The target is a MoaD/ThiS family protein from a Thermoprotei archaeon.

Target sequence: MKVNVYFYGVLKKFAGYSHIEVEVEENTSIKKLVRAVIKKINKADFAERFYDRNRDFVKPDIVVLINDKDINLLEGEKTIIKEGNKIVFIPSIHGG

Starting antibody Fv, with heavy chain (HC) and light chain (LC) each numbered sequentially: VH: QVQLQQSGPGLVKPSGTLSLTCAVSGASSNVYYIISWVRQSPGRGLEWIGGIDQKGSTGYSPSLKSRVTMSVDQPKNQFSLHLTSVTAADTAVYYCAREDGLLEYWGQGTLVTVSS VL: DIQLTQSPSSLSVSVGDRVTITCRASQAISRYLAWYQQKPGKAPKLLLYAADKLQSGVPSRFSGSGSGTDFTLTISSLQPEDFATYYCQHTDGRKFFGGGTKVEIK

Co-folded model of the target and the binder:
Amino acid sequence: MKVNVYFYGVLKKFAGYSHIEVEVEENTSIKKLVRAVIKKINKADFAERFYDRNRDFVKPDIVVLINDKDINLLEGEKTIIKEGNKIVFIPSIHGG
Amino acid sequence: QVQLQQSGPGLVKPSGTLSLTCAVSGASSNVYYIISWVRQSPGRGLEWIGGIDQKGSTGYSPSLKSRVTMSVDQPKNQFSLHLTSVTAADTAVYYCAREDGLLEYWGQGTLVTVSS
Amino acid sequence: DIQLTQSPSSLSVSVGDRVTITCRASQAISRYLAWYQQKPGKAPKLLLYAADKLQSGVPSRFSGSGSGTDFTLTISSLQPEDFATYYCQHTDGRKFFGGGTKVEIK
Repeated sequence: MKVNVYFYGVLKKFAGYSHIEVEVEENTSIKKLVRAVIKKINKADFAERFYDRNRDFVKPDIVVLINDKDINLLEGEKTIIKEGNKIVFIPSIHGG
Repeated sequence: QVQLQQSGPGLVKPSGTLSLTCAVSGASSNVYYIISWVRQSPGRGLEWIGGIDQKGSTGYSPSLKSRVTMSVDQPKNQFSLHLTSVTAADTAVYYCAREDGLLEYWGQGTLVTVSS
Repeated sequence: DIQLTQSPSSLSVSVGDRVTITCRASQAISRYLAWYQQKPGKAPKLLLYAADKLQSGVPSRFSGSGSGTDFTLTISSLQPEDFATYYCQHTDGRKFFGGGTKVEIK
């Protein structure tokens, strides 16, 4: 299945794109999509800003939206994504 | 510095609507956060009701979804909880809490009693 | 939905005792677990997050451990201000709480 991934703020510059389309298996979690995004972008400085190795997920300061809804209003990193979903990554912190 | 001030009536009649407000102060206007509502009763312990972000996007507990709504007055940083068709089982202390990854800042709590 | 089972539900202890409280998740939750302290008439207070990280201002006698499904809160030497109820909480997505553990004076 295909999903649309959008990067905001500094993530746009590190990714080299504002938007990508990512193909993943059916019933994929947002956690697995993050791994697929890292592989598709394939840039070390992007991964360094985007990915937290200890969580195996995005950095804590990155807001994750699925169809405009924060995953913390859903099932968190285990939230299942669907065909045609809009996935948005936003670095939300300007300090602390 | 972040403070959550709760307000709303502490007594609601059966079948009525519970309405509470949480005013957030001391936060930067460019910080993204979620306000979660949590209630506590002897029979249920701590129970998450739902949450709302500053844009008004919501997520509700499945067990309460049919009776709960949340809203935000963005200029005032005021977040409201409405729970309809209340019964004695909805008697609890209601808290709002600010989520920035964690439920770190809590309101003072409001005891709401459902009684005639 | 994730269920969190705390044990014991209560314990009677003396000042100076080592206290151990457990929290078991119905499915793996990685390190997405927080611990709260609550005193009567007060809101819960965050003690630990990410299973083992101390919240700012929390005394070092509090510690946490665990990953996956089994988590532990330890108070190395109980102080008079530590008599309270302790809750674990799953922090990823919907907020699920344990049933609580009441720590009371013997």

All structures here are computed, and the effect of each change is inferred from prediction rather than measured.

## Trial 1: LC G93L

LC G93 hydrogen-bonds through its backbone to target N72. What happens if this glycine becomes leucine?

Prediction: A large loss, with no reliable placement of the antibody. Leucine may be too bulky for a spot so close to the target. The starting design remains the parent sequence, the best so far.

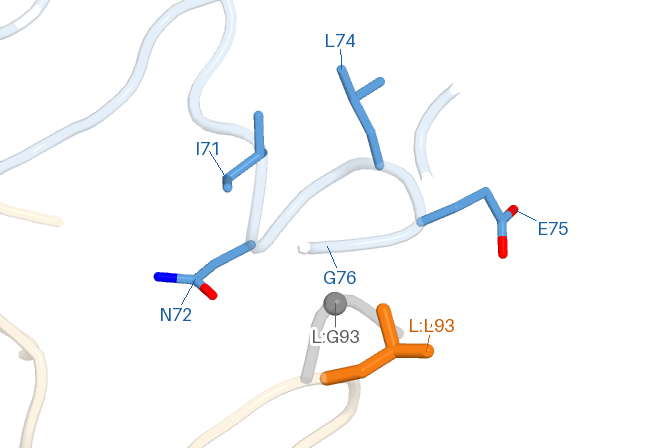
LC G93L near target N72 and G76, with the old side chain gray, the new one orange and target residues blue. In every panel, a dashed line is a polar contact in that particular model; a bond that most other predictions lack is treated as absent in the text.

## Trial 2: LC Q27Y, A28I

LC Q27 grazes target K78, and the backbone of LC A28 hydrogen-bonds to it. What do larger side chains do here?

Prediction: Essentially no difference. Y27 lies against K78 and hydrogen-bonds to it, while I28 loses contact, so one interaction may simply replace another. Neither change is kept.

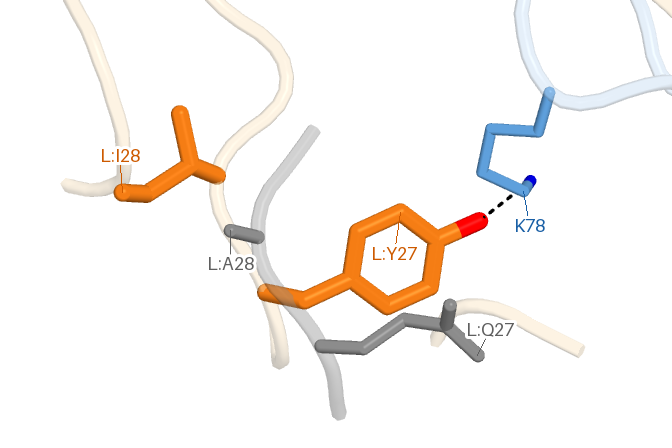
LC Q27Y and A28I with target K78.

## Trial 3: HC N30S, LC G93L

HC N30 has no consistent target contact, and LC G93 has its backbone bond to target N72. How does the pair fare?

Prediction: It is expected to hurt badly, leaving the binding mode uncertain, and is dropped. G93L did the same alone, so we learn little about N30S.

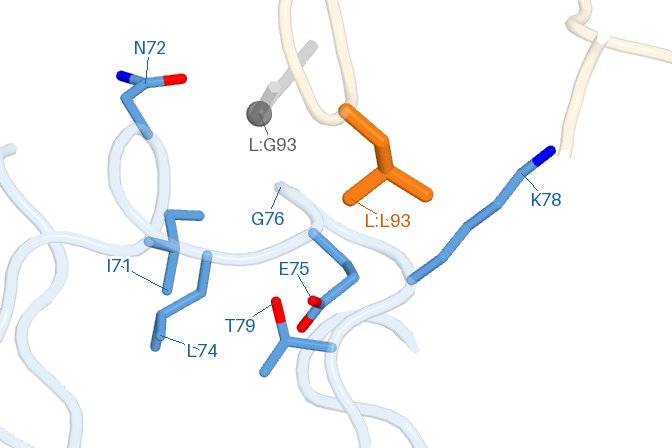
LC G93L, laid onto the earlier pose, near target N72 and G76.

## Trial 4: HC G101R

HC G101, in CDR-H3, makes no lasting contact with the target. What does arginine do in its place?

Prediction: A large gain, and G101R enters the parent sequence. R101 rests against target P60. Its long side chain probably bridges a gap that glycine left open, and its charge may suit the neighboring target D61.

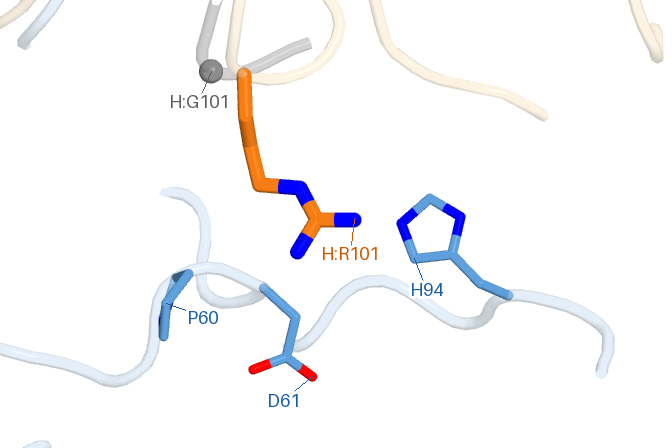
HC G101R with target P60, D61 and H94.

## Trial 5: HC S57Q, LC R31Q, Y32N, T91S

HC S57 brushes target D68, K69 and L73. LC R31 and T91 just reach target N54 and N72, respectively, while LC Y32 touches and hydrogen-bonds to target R55 and E77. What is the net effect?

Prediction: These changes are expected to help, and all four are kept. Q57 bonds to the D68 backbone and leans on K69, Q31 meets N54, N32 keeps both hydrogen bonds, and S91 loses contact. HC D53 gains target L73, though LC G93 loses its bond and LC R94 its salt bridge to target E75. Glutamine's reach may contribute, but no change can be credited alone.

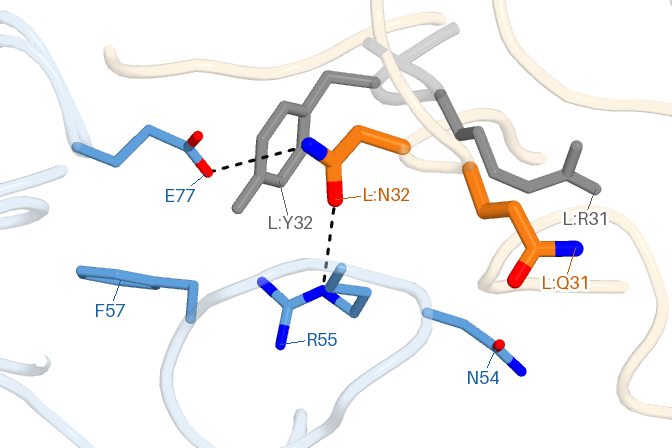
LC Y32N and R31Q with target N54, R55 and E77.

## Trial 6: HC N30D

HC N30 still has no regular partner on the target. Does a negative charge here matter?

Prediction: The design fares about the same. D30 also stays out of contact, which probably explains the indifference. The parent sequence keeps asparagine.

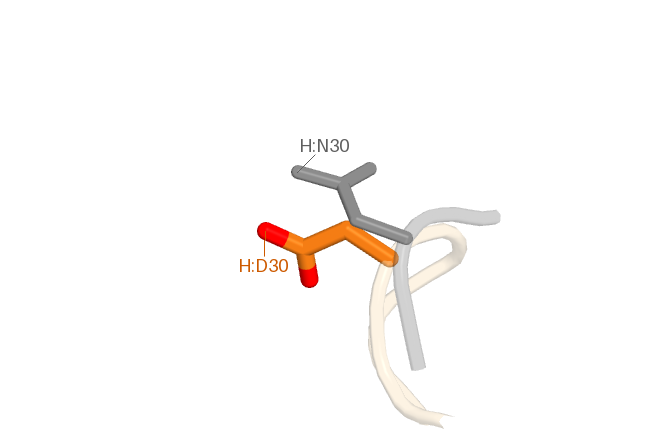
HC N30D, with no target residue close enough to draw.

## Trial 7: HC Y32D, I34F

HC Y32 lies against target V63 and D70, and HC I34 against target D70 and L73. What follows when one shrinks and the other grows?

Prediction: A large loss, so both are discarded. D32 makes no stable contact, and F34 touches N72 and L73 but not D70. Replacing a ring with a negative charge near D70 is a plausible cause, though phenylalanine may also fit poorly.

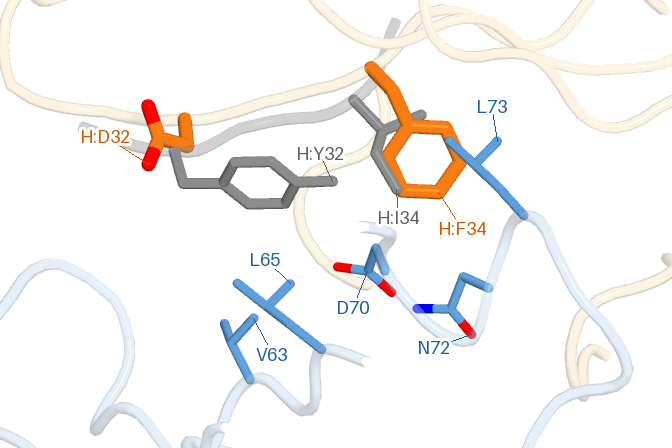
HC I34F and Y32D with target V63, D70, N72 and L73.

## Trial 8: HC I34L, E99M

HC I34 touches target D70 and L73, while HC E99 has no steady partner. How do leucine and methionine compare?

Prediction: A gain, and both join the parent sequence. L34 keeps the same partners, and M99 makes no firm contact. HC Y32 adds target L65, LC D92 settles against target E77, and LC G93 regains its bond, while HC R101 loses target D61. Leucine may fit better, or removing a charge near an acidic surface may help.

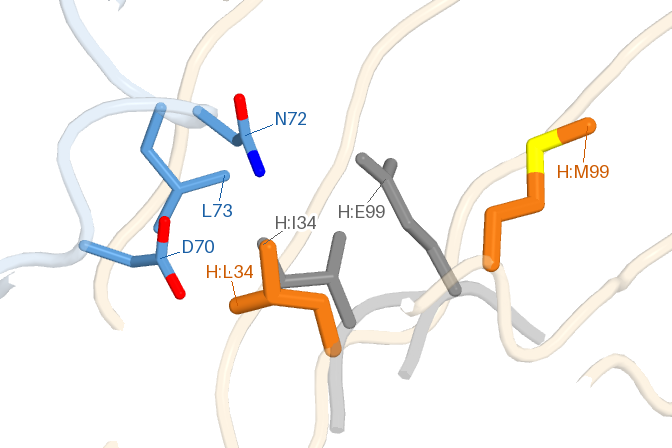
HC I34L and E99M with target D70, N72 and L73.

## Trial 9: HC T58D, LC G93S

HC T58 and LC G93 make backbone hydrogen bonds to target K69 and N72, respectively. What do aspartate and serine do here?

Prediction: The pair brings a large loss and is set aside. D58 keeps its bond, but S93 only skims N72, L74 and G76. LC K95 gains a bond to the target L74 backbone, while HC L34, D53 and Q57 each lose a contact. Given trial 1, the serine is suspect, although T58D may share the blame.

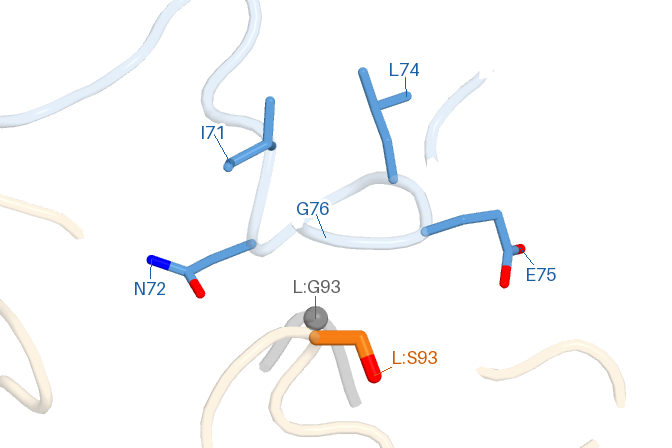
LC G93S with target N72, L74 and G76.

## Trial 10: HC G51D, G59Y

Both of these CDR-H2 glycines lightly touch target L73. What happens when they acquire side chains?

Prediction: They are expected to hurt greatly, and no dependable pose emerges. A charge beside the hydrophobic L73, or crowding by the ring, could be responsible. The parent sequence stands.

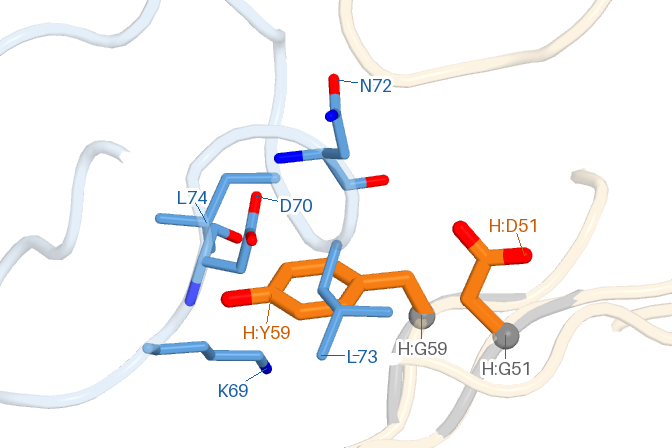
HC G59Y and G51D, laid onto the earlier pose, near target L73.

## Trial 11: HC Y32G, G51Y, K55N, L103P

HC Y32 contacts target V63, L65 and D70. More faintly, HC G51 touches target L73, HC K55 target D68, and HC L103 target I93 and G95. How does this combination fare?

Prediction: A large loss, in a different pose, and nothing is kept. G32 now grazes R55 and P60, Y51 grazes H94 to G96, N55 is out of contact, and P103 meets L73. Losing one ring and adding another may dislodge the original fit, but the causes cannot be separated.

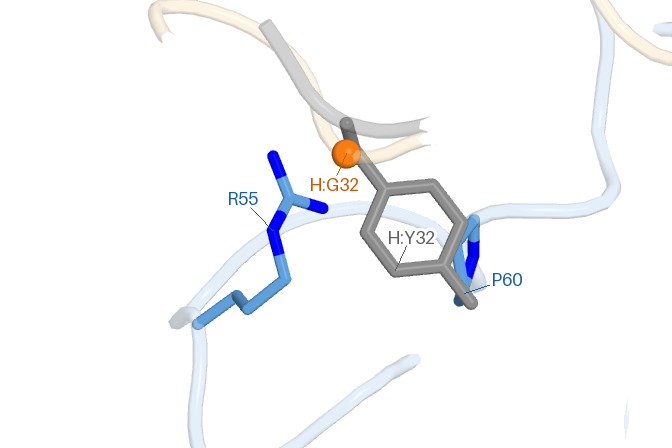
HC Y32G near target R55 and P60, with the old binder laid onto the new pose.

## Trial 12: LC D92P

LC D92 touches target G76 and E77 and hydrogen-bonds to the E77 backbone, despite their like charges. Is proline better or worse?

Prediction: Proline is expected to hurt and is not adopted. P92 keeps only G76. HC L34 and LC S30 and Q31 gain contacts, but these apparently do not offset the lost bond or a stiffer loop.

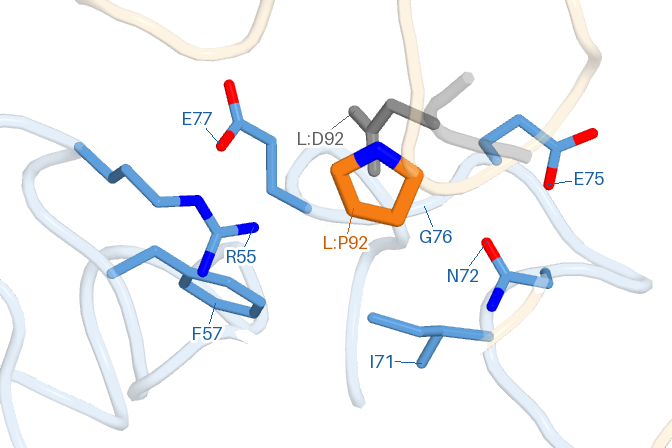
LC D92P with target G76 and E77.

## Trial 13: HC G59L, L102E

HC G59 brushes target L73, and HC L102 rests on target D61. What comes of adding one leucine and removing another?

Prediction: A gain, and both changes are carried forward. L59 sits against L73, while E102 has no stable contact. HC N30 reaches target I93 and HC M99 reaches target N72, though HC T58 loses its bond. Hydrophobic contact between the leucines is a likely contributor, but it was not tested alone.

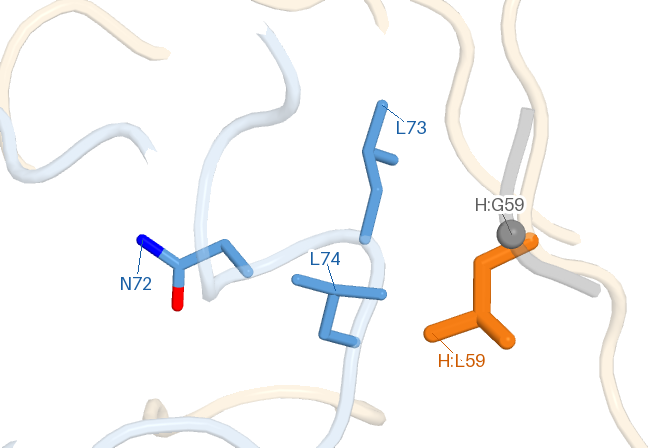
HC G59L with target N72, L73 and L74.

## Trial 14: HC L34I, R101G

HC L34 touches target D70, N72 and L73, and HC R101 touches target P60 and H94. What if both return to their starting residues?

Prediction: The reversal gives a large loss and is rejected. I34 misses N72, G101 hardly reaches P60, and HC N30 loses target I93. Trial 4 suggests that the missing arginine explains much of this.

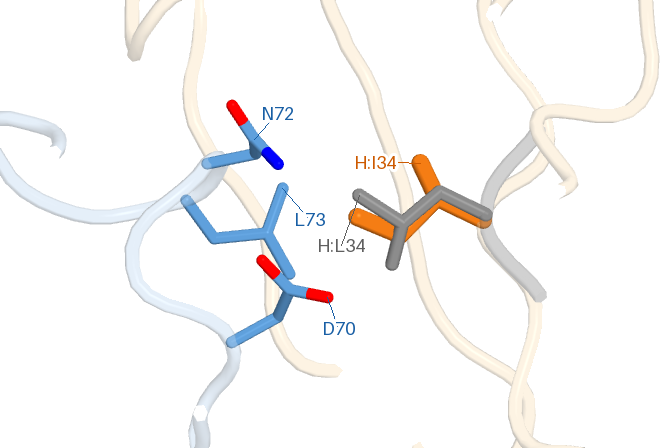
HC L34I with target D70, N72 and L73.

## Trial 15: LC D92P

In the current parent sequence, LC D92 only skirts target E75, G76 and E77. How does proline fare in this setting?

Prediction: Again a loss, so aspartate stays. P92 meets G76 and LC Q27 bonds to target K78, but HC N30 loses target I93. With no D92 hydrogen bond to lose this time, proline's backbone constraint better explains both trials.

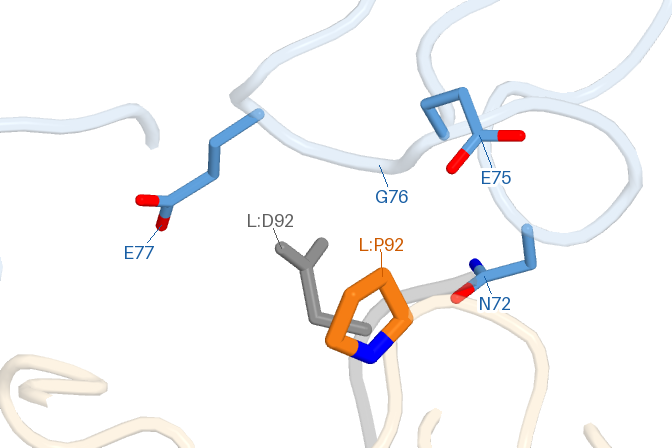
LC D92P with target E75, G76 and E77.

## Trial 16: LC G93D

LC G93 now lightly touches target I71, N72, L74, E75 and G76. What does aspartate do among them?

Prediction: It is expected to hurt severely and is not kept. D93 presses against E75 and G76. Repulsion from E75 may contribute, but the losses with leucine and serine suggest that the site has little room for a side chain.

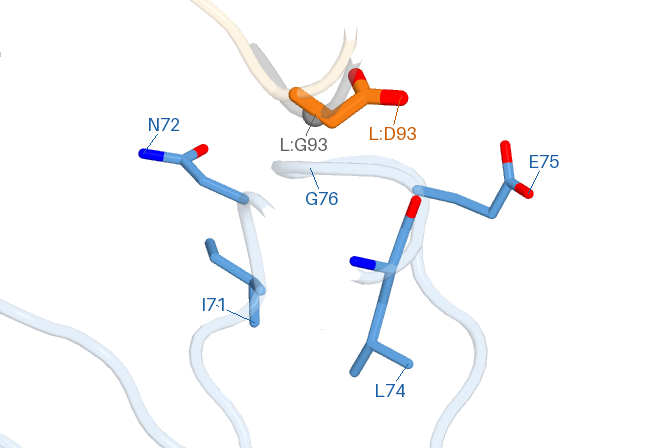
LC G93D with target E75 and G76.

## What the predictions favor

The best design comes from trial 13, a large predicted gain over the start, with a confidently modelled interface. It carries HC I34L, S57Q, G59L, E99M, G101R and L102E, and LC R31Q, Y32N and T91S.

Final sequence: VH: QVQLQQSGPGLVKPSGTLSLTCAVSGASSNVYYLISWVRQSPGRGLEWIGGIDQKGQTLYSPSLKSRVTMSVDQPKNQFSLHLTSVTAADTAVYYCARMDRELEYWGQGTLVTVSS VL: DIQLTQSPSSLSVSVGDRVTITCRASQAISQNLAWYQQKPGKAPKLLLYAADKLQSGVPSRFSGSGSGTDFTLTISSLQPEDFATYYCQHSDGRKFFGGGTKVEIK

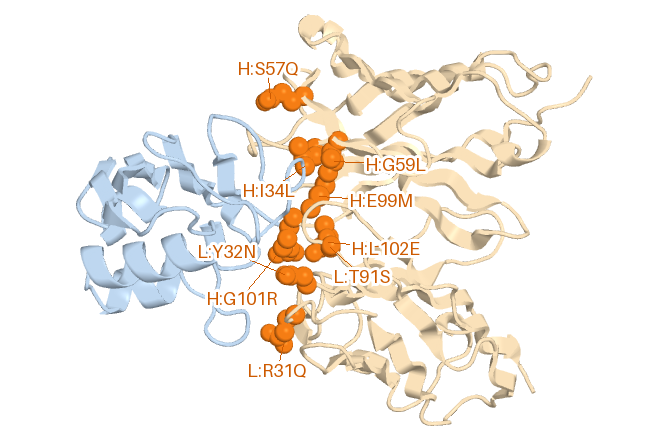
The final complex, with the target pale blue, the binder pale orange and side chains that differ from the start as orange spheres.

The clearest preference is for arginine over glycine at HC 101, reaching target P60 and H94. Around target N72 and L73, the predictions favor flexible hydrophobic side chains at HC 34, 59 and 99, although each arrived with another change.

Polar contacts complete the modelled interface: HC Q57 with the target D68 backbone, HC N30 with the target I93 backbone, LC N32 with target R55 and E77, and LC K53 with target D52.

The predictions favor keeping glycine at LC 93 and avoiding proline at LC 92. Replacing HC Y32 or G51 also looks risky, though those changes were only tried in combinations.